A tryptophan in a glycine-rich loop marked the binding site on the target, a DUF1905 domain-containing protein from Bacteroidota. The binder was an antibody Fv. All structures and outcomes described here came from computational prediction, and none was measured in a laboratory.

Target sequence: MQAKIKYNFSAKIWKHNGTSGWHFVSLPNHISKEIKEHLQWQEEGWGRMKSSAKIKNSEWETSIWFDKKHNTYLLPIKSEVRKKNSLKENDQIEVTISI

Starting design: VH: DVQLQESGPSLVKPSQTLSLTCSVTGDSDTPNAWSWIRKFPGNRLEYMGYVDFIGDPYYNPSLKSRISITRDTSKNQYYLDLNSVTTEDTATYYCANNDLEYWGQGTLVTVSA VL: DIVLTQSPATLSVTPGNSVSLSCRASQSVYKNLHWYQQKSHESPRLLIKYASERASGIPSRFRGRGRGTRFRLSINSVETEDFGMYFCQQSRTRPMTFGGGTKLEIK

Co-folded model of the target and the binder:
Amino acid sequence: MQAKIKYNFSAKIWKHNGTSGWHFVSLPNHISKEIKEHLQWQEEGWGRMKSSAKIKNSEWETSIWFDKKHNTYLLPIKSEVRKKNSLKENDQIEVTISI
Amino acid sequence: DVQLQESGPSLVKPSQTLSLTCSVTGDSDTPNAWSWIRKFPGNRLEYMGYVDFIGDPYYNPSLKSRISITRDTSKNQYYLDLNSVTTEDTATYYCANNDLEYWGQGTLVTVSA
Amino acid sequence: DIVLTQSPATLSVTPGNSVSLSCRASQSVYKNLHWYQQKSHESPRLLIKYASERASGIPSRFRGRGRGTRFRLSINSVETEDFGMYFCQQSRTRPMTFGGGTKLEIK
């Protein structure tokens, strides 16, 4: 079965501390568990899983990364998307991920 | 774009620890894992391991007890430590991002008495 | 570990001619097979990612094909700047591994 699976969720944007300046959302625990159990075979050797994401009117190709410490997947939100949609740290946003 | 540069000693004695630094400058569109790769005499490449943007490492099982990859995010530097080296560890050492799209220039490390 | 076997080990060609390099995996790596060029005293340069996608700035004369266990890199109308070593690398299964390389040299 190779059809893409879509997940819709609401999440808060958080910023990675340090020099990177990266912004992320964490996928909800129940969605992360489903992905880990049923789609883990799609992970690359580097531990990332290719996906596409949609926030408001922006849709882009990206990857999600498993965070072993919290047992959740992380979605990075690149600067271009944040600027276009006026997104900032602590915003609660609706996200669609297709895997 | 991202630029990487390896630094460290070019000569290490057997049984010592080889310690290298990867300095990273520039911006990337995506978070990275930072990899170490080495090329032996005779053109054989070996993937050694990585440390990801969260700080979680992965090590090639062939090196597992000897290798450590760490980071200092405030300096944007990534470190390779390889313990108990032998002459078989003589190689050119590279750091790279996880896609292996951006590579450092490489540093030749010779292990010799 | 997944073994990548590259052939031929050495390929001699006159500039202007076309060549094809082979990489075979010991088990399926799907499309997670990448190609690199390395010239003397330089770092590896990514040419093709995910079997067929040219990396940024790579001339269209470089083309990759394949999936599963068999992959090829084609170079149409080889230019003098193309001579050097070519490596395949898989990223499907840890540890990531490289092929033994093909040396492309002037005939």
């Amino acid at each position: 079965m190779q059809a893409k699976i879509k997940y819709n969720f609401s999440a808060k944007i958080w910023k990675h501390n340090g020099t990177s300046g990266w912004h992320f959302v964490s996928l909800p625990n129940h969605i992360s568990k489903e992905i880990k159990e049923h789609l883990q075979w799609q992970e690359e050797g580097w531990g990332r899983m290719k996906s596409s994401a949609k926030i408001k009117n922006s849709e882009w190709e990206t990857s999600i990364w498993f965070d072993k410490k919290h047992n959740t997947y992380l979605l990075p939100i690149k600067s271009e998307v944040r600027k276009k949609n006026s997104l900032k740290e602590n915003d609660q946003i609706e996200v669609t991920i297709s895997i | 774009d991202v630029q990487l540069q390896e630094s460290g000693p070019s000569l290490v004695k057997p049984s010592q620890t080889l310690s290298l630094t990867c300095s990273v400058t520039g911006d990337s569109d995506t978070p990275n894992a930072w990899s170490w790769i080495r090329k032996f005499p005779g053109n054989r490449l070996e993937y050694m391991g990585y440390v990801d943007f969260i700080g979680d490492p992965y090590y090639n099982p062939s090196l597992k007890s000897r290798i450590s990859i760490t980071r200092d995010t405030s300096k944007n530097q990534y470190y390779l430590d390889l313990n108990s080296v032998t002459t078989e560890d003589t190689a050119t050492y590279y750091c790279a991002n996880n896609d292996l799209e951006y590579w450092g220039q490489g540093t030749l490390v010779t292990v010799s008495a | 570990d997944i073994v990548l076997t590259q052939s031929p080990a050495t390929l001699s060609v006159t500039p202007g001619n076309s060549v094809s390099l082979s990489c075979r995996a010991s088990q399926s790596v799907y499309k997670n097979l990448h190609w690199y060029q390395q010239k003397s005293h330089e770092s590896p340069r990514l040419l093709i990612k995910y079997a067929s996608e040219r990396a940024s700035g790579i001339p269209s004369r470089f083309r990759g094909r394949g999936r599963g266990t068999r992959f090829r890199l084609s170079i149409n109308s080889v230019e003098t700047e193309d001579f050097g070593m070519y490596f395949c690398q898989q990223s499907r299964t840890r540890p990531m591994t490289f092929g033994g390389g093909t040396k492309l040299e002037i005939k």

Heavy- and light-chain residues carry the prefixes H: and L:, and target residues carry none. Numbering runs sequentially along each chain and follows no antibody scheme.

In the starting design, that tryptophan, Trp46, lay against H:Tyr50, H:Asn98, L:Ser91 and L:Met96, while CDR-L3 hydrogen-bonded to the backbone of neighbouring Gly45. CDR-H1 and CDR-H2 covered a hydrophobic patch formed by Trp22, Phe24, Trp65, Leu74 and Pro76. Each trial was compared with the parent, the best design up to that point.

Trial 1 introduced H:N98D in CDR-H3, where the asparagine packed against Trp46 and made a backbone hydrogen bond to it. The predicted effect was neutral, and the parent was kept. The aspartate preserved both interactions and added a salt bridge to Arg48, whose benefit may have been offset by the cost of desolvating a charge.

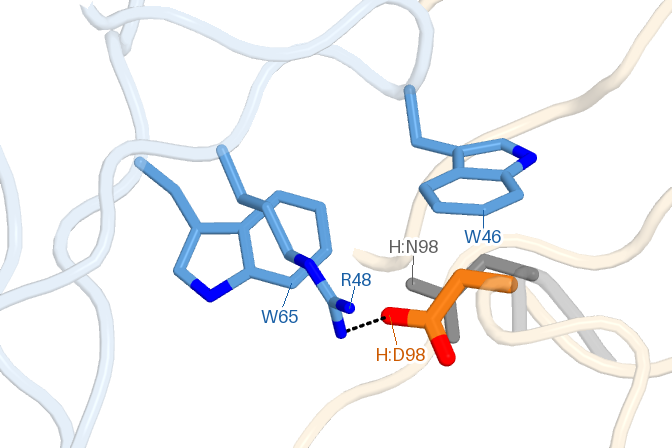
H:N98D with Trp46, Arg48 and Trp65, showing the old side chain in gray, the new one in orange and target residues in blue. In every panel, a dashed line is a polar contact in that particular model; the discussion ignores those that don't recur across predictions.

In trial 2, H:S28M replaced a CDR-H1 serine that only grazed Trp22. Predicted binding was essentially unchanged. Methionine made equally little contact, suggesting that the position lay too far out to use a longer side chain.

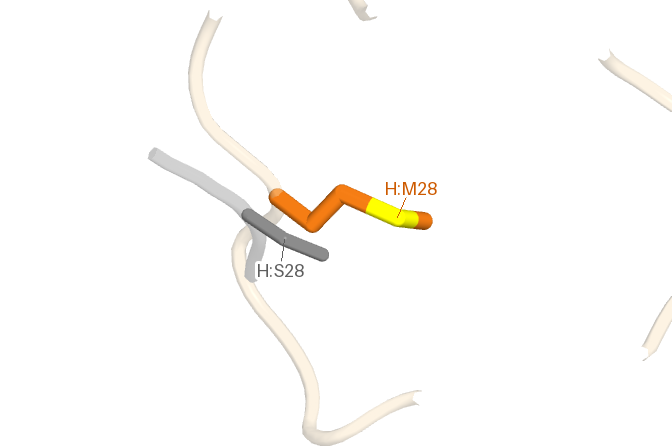
H:S28M, with no target residue near enough to be drawn.

Trial 3 combined H:N98Y/H:D99Y/L:R92G. In the parent, H:Asn98 contacted Trp46, H:Asp99 formed a salt bridge with Arg48, and L:Arg92 hydrogen-bonded to the Trp41 backbone. The variant was a poorer predicted binder and was discarded. It could not be placed reliably on the target. Crowding by the tyrosines and the loss of polar partners were both plausible causes.

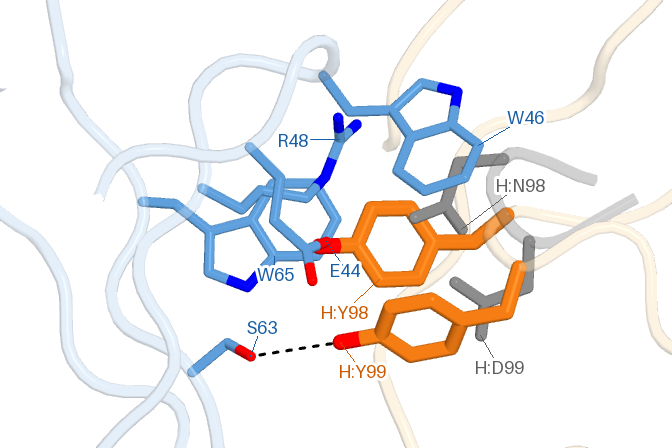
H:N98Y/H:D99Y with Glu44, Trp46, Arg48, Ser63 and Trp65.

Trial 4 tested H:F53L in CDR-H2, where phenylalanine rested on Phe24, Trp65 and Leu74. The predicted effect was positive, and this variant became the parent. Leucine kept Phe24 and Trp65 but no longer reached Leu74, and H:Pro31 lost contact with Phe24. Meanwhile, H:Ile54 gained packing on His16 and H:Asp56 formed a salt bridge with Lys69. The smaller side chain probably let the loop settle more comfortably on the patch.

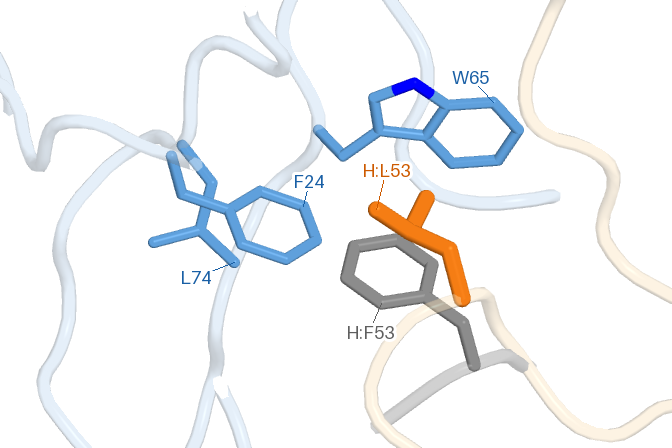
H:F53L with Phe24, Trp65 and Leu74.

Two prolines were replaced in trial 5, H:P31L/H:P57E. The first packed on Trp22 and Pro76, and the second lay at the margin near Lys68. The result was a poorer predicted binder. H:Leu31 barely reached Trp22, H:Glu57 remained marginal, and the Lys69 salt bridge disappeared. Despite new contacts with Ser79 and Trp65 elsewhere, losing the compact fit of H:Pro31 may have been costly, although it was not tested alone.

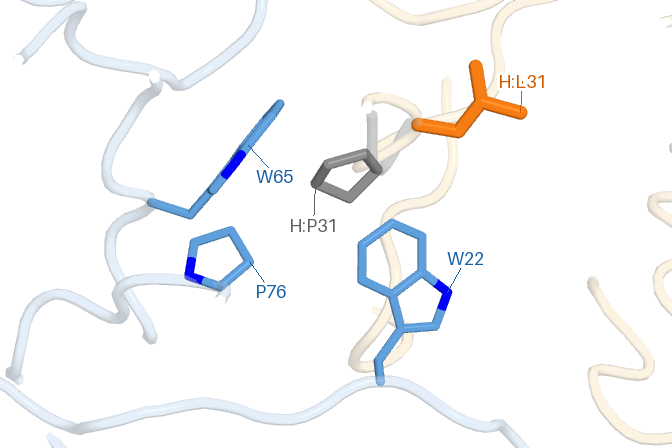
H:P31L with Trp22, Trp65 and Pro76.

Trial 6 made H:L53W, enlarging the leucine that sat on Phe24 and Trp65. The predicted effect was strongly negative. Tryptophan additionally touched Trp14, His16, Trp22 and Leu74, but H:Ile54 lost its His16 packing, the Lys69 salt bridge broke, and framework residue H:Tyr47 lost a hydrogen bond to Trp46. The bulky ring apparently gained its contacts by displacing the surrounding interface.

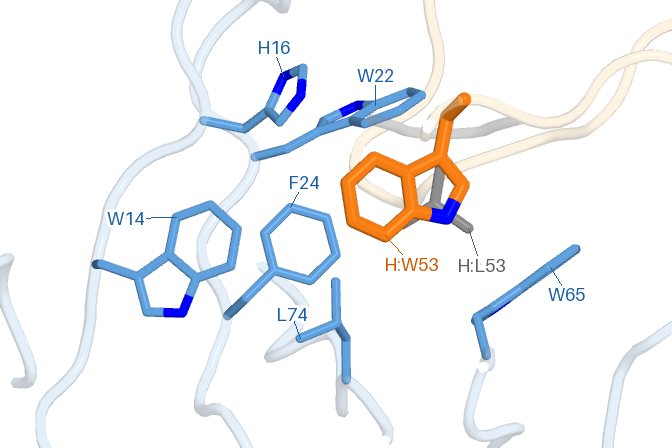
H:L53W with Trp14, His16, Trp22, Phe24, Trp65 and Leu74.

In trial 7, H:D29N removed a CDR-H1 negative charge lying close to Glu80. Predicted binding stayed about level. Asparagine only brushed Lys78, and any repulsion it relieved was presumably weak.

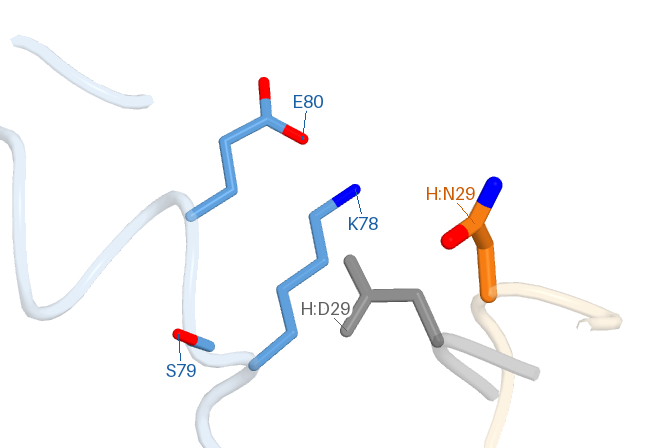
H:D29N with Lys78, Ser79 and Glu80.

Trial 8 applied H:Y50M/H:L53F/H:D56E to CDR-H2. H:Tyr50 packed on Trp46 and hydrogen-bonded to its backbone, H:Leu53 contacted Phe24 and Trp65, and H:Asp56 paired with Lys69 close to Asp67. This combination was a poorer predicted binder. Methionine kept the packing without the hydrogen bond, phenylalanine met the same partners as leucine, and glutamate made no stable contact. H:Asn98 and L:Ser91 also lost interactions with Trp46. Reversing the gain of trial 4 probably accounted for part of the decline.

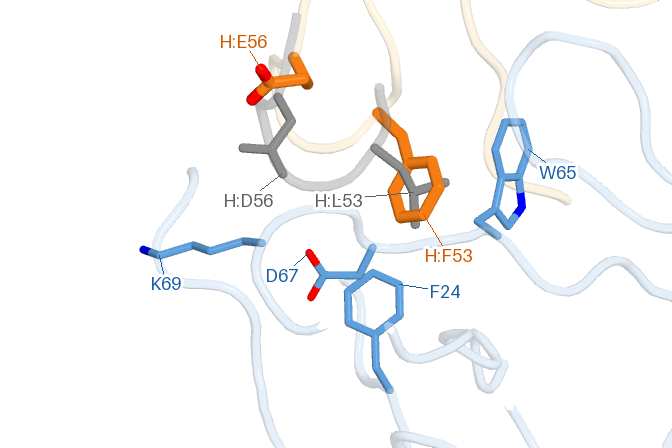
H:L53F/H:D56E with Phe24, Trp65, Asp67 and Lys69.

Trial 9 comprised H:D29V/H:I54P/L:S91T. H:Asp29 lay near Glu80, and H:Ile54 packed on His16, Phe24, Asp67 and Leu74, with a backbone hydrogen bond to His16. L:Ser91 bonded to the Gly45 backbone and touched Trp46. The predicted effect was negative. Valine gained a backbone hydrogen bond to Trp22 and threonine kept the serine's contacts, whereas proline traded His16 and Phe24 for Trp65. Proline, which lacks a backbone NH, was a plausible cause, but L:Arg92 also lost contacts with Trp41 and Glu43.

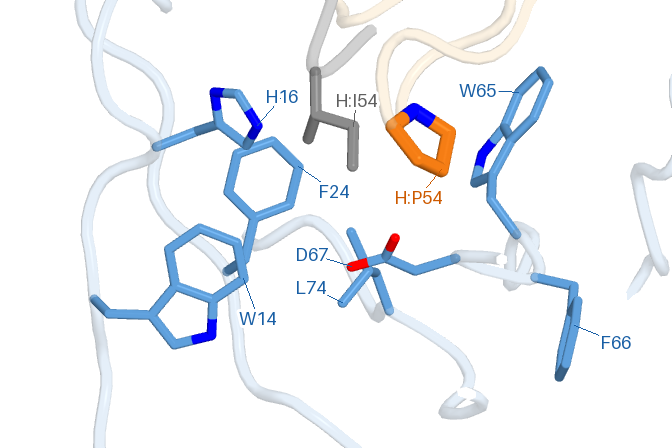
H:I54P with Trp14, His16, Phe24, Trp65, Phe66, Asp67 and Leu74.

Trial 10 returned to the asparagine that packed on and hydrogen-bonded to Trp46, with H:N98P. The mutant was a poorer predicted binder. Proline packed on Trp46 and Trp65, but the hydrogen bonds to Trp46 from this position and from H:Tyr47 were lost. Its ring may have constrained the short CDR-H3 unfavorably.

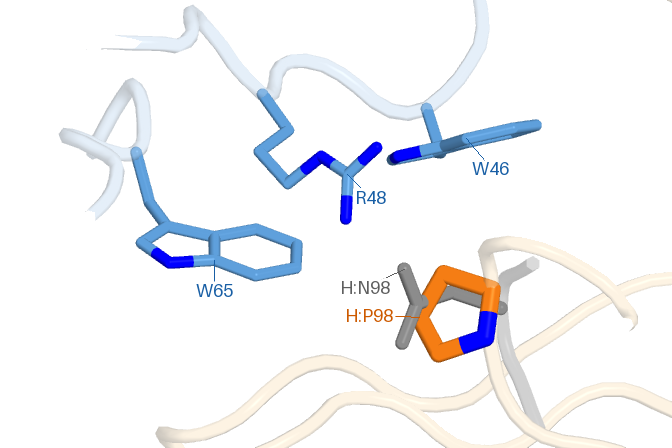
H:N98P with Trp46, Arg48 and Trp65.

In trial 11, H:P57L replaced the proline that skirted Lys68. The predicted effect was negligible. Leucine was just as peripheral, while L:Ser91 gained a hydrogen bond to Glu44 and the Lys69 salt bridge was lost. The position seemed to offer little surface to bury.

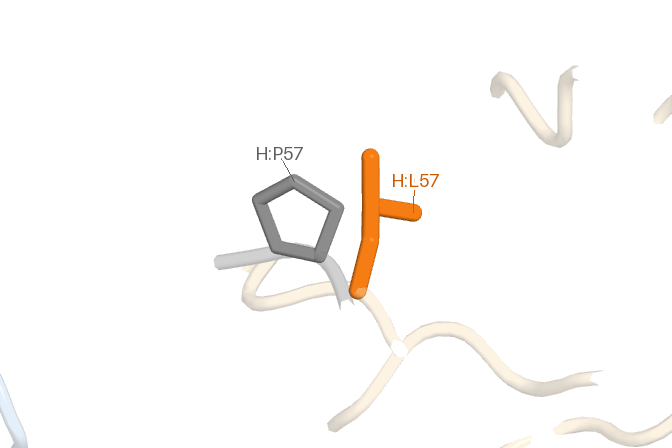
H:P57L, with no target residue within drawing range.

Trial 12 lengthened the acidic side chain near Glu80 with H:D29E. Predicted binding again matched that of the parent. Glutamate only grazed Trp22 and Lys78, consistent with an exposed position indifferent to conservative changes.

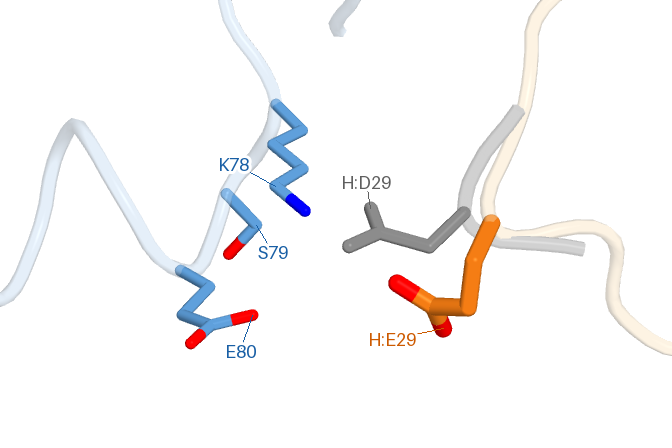
H:D29E with Lys78, Ser79 and Glu80.

Trial 13 paired H:D29F/H:I54N, altering the aspartate near Glu80 and the isoleucine that spanned His16, Phe24, Asp67 and Leu74. The predicted effect was negative. Phenylalanine scarcely met Trp22, and asparagine hydrogen-bonded to His16 but gave up the isoleucine's packing. The H:Tyr47 bond to Trp46 was also lost. As in trial 9, the result suggested a preference for a branched hydrophobic residue at H:54, though both trials also changed H:29.

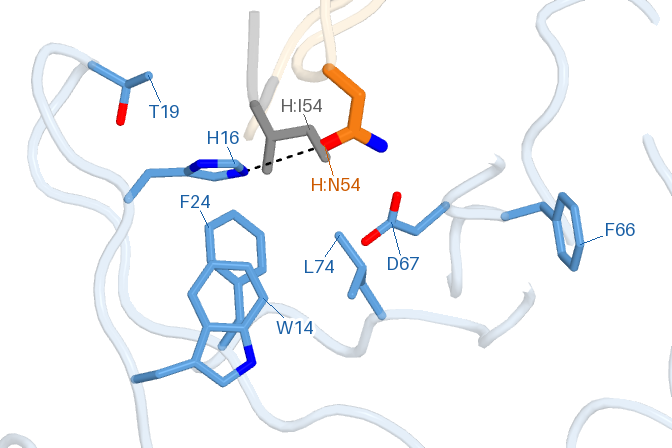
H:I54N with Trp14, His16, Thr19, Phe24, Phe66, Asp67 and Leu74.

In trial 14, H:L53S shortened the side chain resting on Phe24 and Trp65. This gave a poorer predicted binder. Serine made only glancing contact with His16 and Phe24, and the H:Tyr47 hydrogen bond and Lys69 salt bridge were lost. Together with phenylalanine and tryptophan, it suggested that the patch needed hydrophobic cover but had limited room.

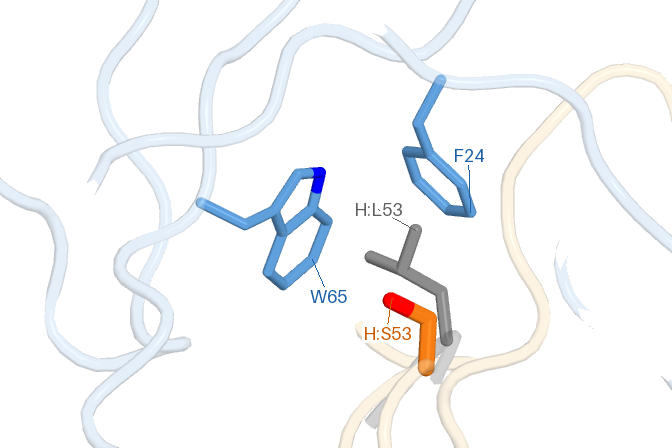
H:L53S with Phe24 and Trp65.

Trial 15 placed H:P57D at the proline bordering Lys68. The predicted effect was neutral. The new residue made a backbone hydrogen bond to Lys68 and H:Asp29 engaged Ser79, while the Lys69 salt bridge was lost. Tolerance of both leucine and aspartate here pointed toward H:P31L as the likelier liability in trial 5.

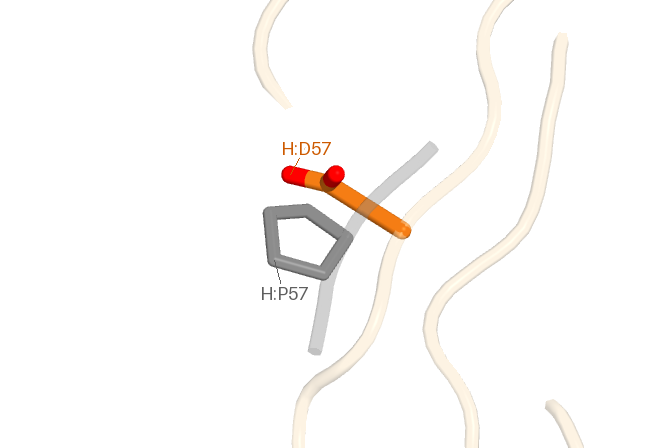
H:P57D, with no target residue close enough to appear.

Trial 16 examined H:D56Y, removing the aspartate that paired with Lys69 and lay near the like-charged Asp67. Predicted binding did not change appreciably, and the parent from trial 4 remained in place. Tyrosine packed on Lys69 without the salt bridge. That ion pair, also lost harmlessly in trials 11 and 15, appeared dispensable.

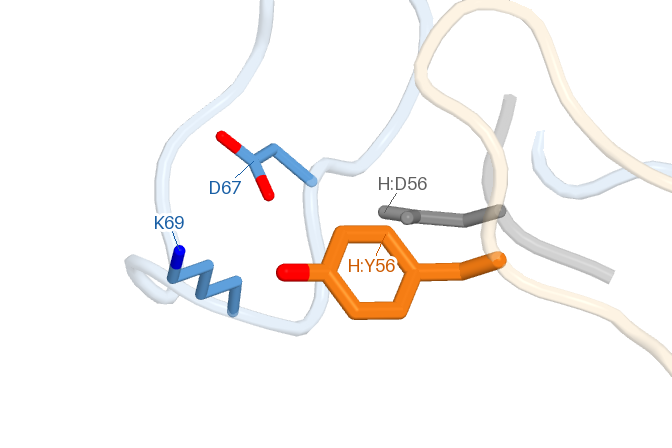
H:D56Y with Asp67 and Lys69.

Trial 17 combined H:N98D/L:N32L. H:Asn98 packed on and hydrogen-bonded to Trp46, while L:Asn32 in CDR-L1 hardly reached Glu44. The variant was a better predicted binder and became the parent. H:Asp98 packed on Trp46, Arg48 and Trp65 and formed a salt bridge with Arg48, while L:Leu32 packed on Gln42 and Glu44. L:Ser91 also engaged Glu44, although H:Asp98 and H:Tyr50 no longer hydrogen-bonded to Trp46 and H:Ile54 left Asp67 and Leu74. Since H:N98D had been neutral on the starting design, the leucine probably contributed, either alone or together with the aspartate.

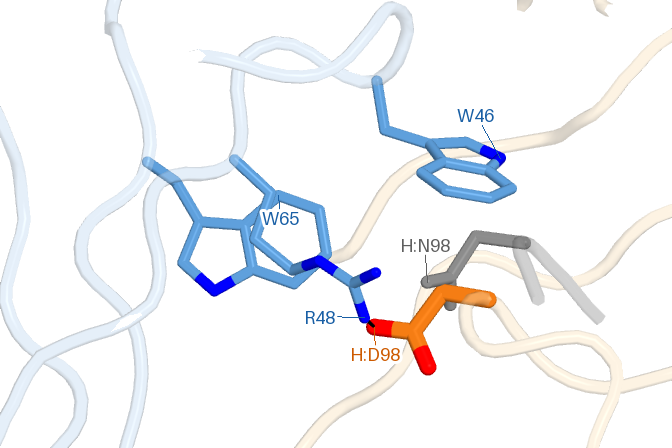
H:N98D with Trp46, Arg48 and Trp65.

Trial 18 introduced H:N32R/H:Y50V/H:I54L. In the parent, H:Asn32 had no stable target contact, H:Tyr50 packed on Trp46, and H:Ile54 packed on His16. The predicted effect was positive, and all three mutations were retained. Arginine only grazed Trp22, valine stayed on Trp46, and leucine reached both His16 and Leu74. H:Tyr47 and H:Tyr58 now packed on Trp46 as H:Asp98 withdrew from it, and H:Thr73 hydrogen-bonded to the Ser20 backbone. The smaller valine may have let the neighbouring tyrosines close around Trp46, but the individual contributions were not resolved.

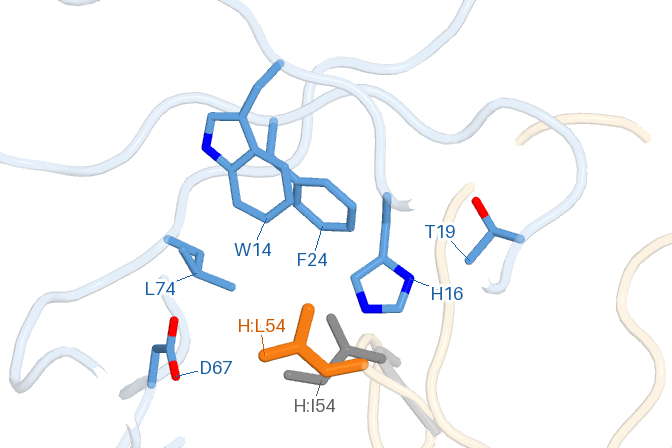
H:I54L with Trp14, His16, Thr19, Phe24, Asp67 and Leu74.

This design was the best overall. It carried H:N32R/H:Y50V/H:F53L/H:I54L/H:N98D/L:N32L and was a far better predicted binder than the starting design, with a confidently modelled interface.

Final design: VH: DVQLQESGPSLVKPSQTLSLTCSVTGDSDTPRAWSWIRKFPGNRLEYMGVVDLLGDPYYNPSLKSRISITRDTSKNQYYLDLNSVTTEDTATYYCANDDLEYWGQGTLVTVSA VL: DIVLTQSPATLSVTPGNSVSLSCRASQSVYKLLHWYQQKSHESPRLLIKYASERASGIPSRFRGRGRGTRFRLSINSVETEDFGMYFCQQSRTRPMTFGGGTKLEIK

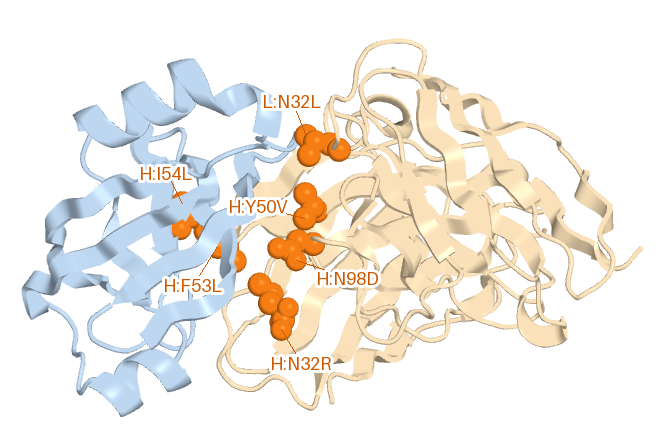
The final complex, with the target in pale blue, the binder in pale orange and side chains that differ from the start as orange spheres.

The predictions favored a binder that enclosed Trp46 with hydrophobic and aromatic side chains, here H:Tyr47, H:Val50, H:Tyr58 and L:Met96, while L:Ser91, L:Arg92 and L:Arg94 hydrogen-bonded to the Gly45 backbone. On the adjacent patch, the clearest preference was for a medium-sized aliphatic residue at H:53, against Phe24 and Trp65. Less certain, because these positions changed only in combinations, were proline at H:31 against Trp22 and Pro76, a branched hydrophobic residue at H:54 near His16 and Leu74, and leucine at L:32 over Gln42 and Glu44. Acidic residues at H:98 and L:53 complemented Arg48 and Lys50, although an added salt bridge was not sufficient by itself, and single mutations at H:28, H:29, H:56 and H:57 mattered little. The predictions disfavored aromatic bulk or a small polar residue at H:53, proline at H:98, and combinations that put tyrosines into CDR-H3 or proline or asparagine at H:54.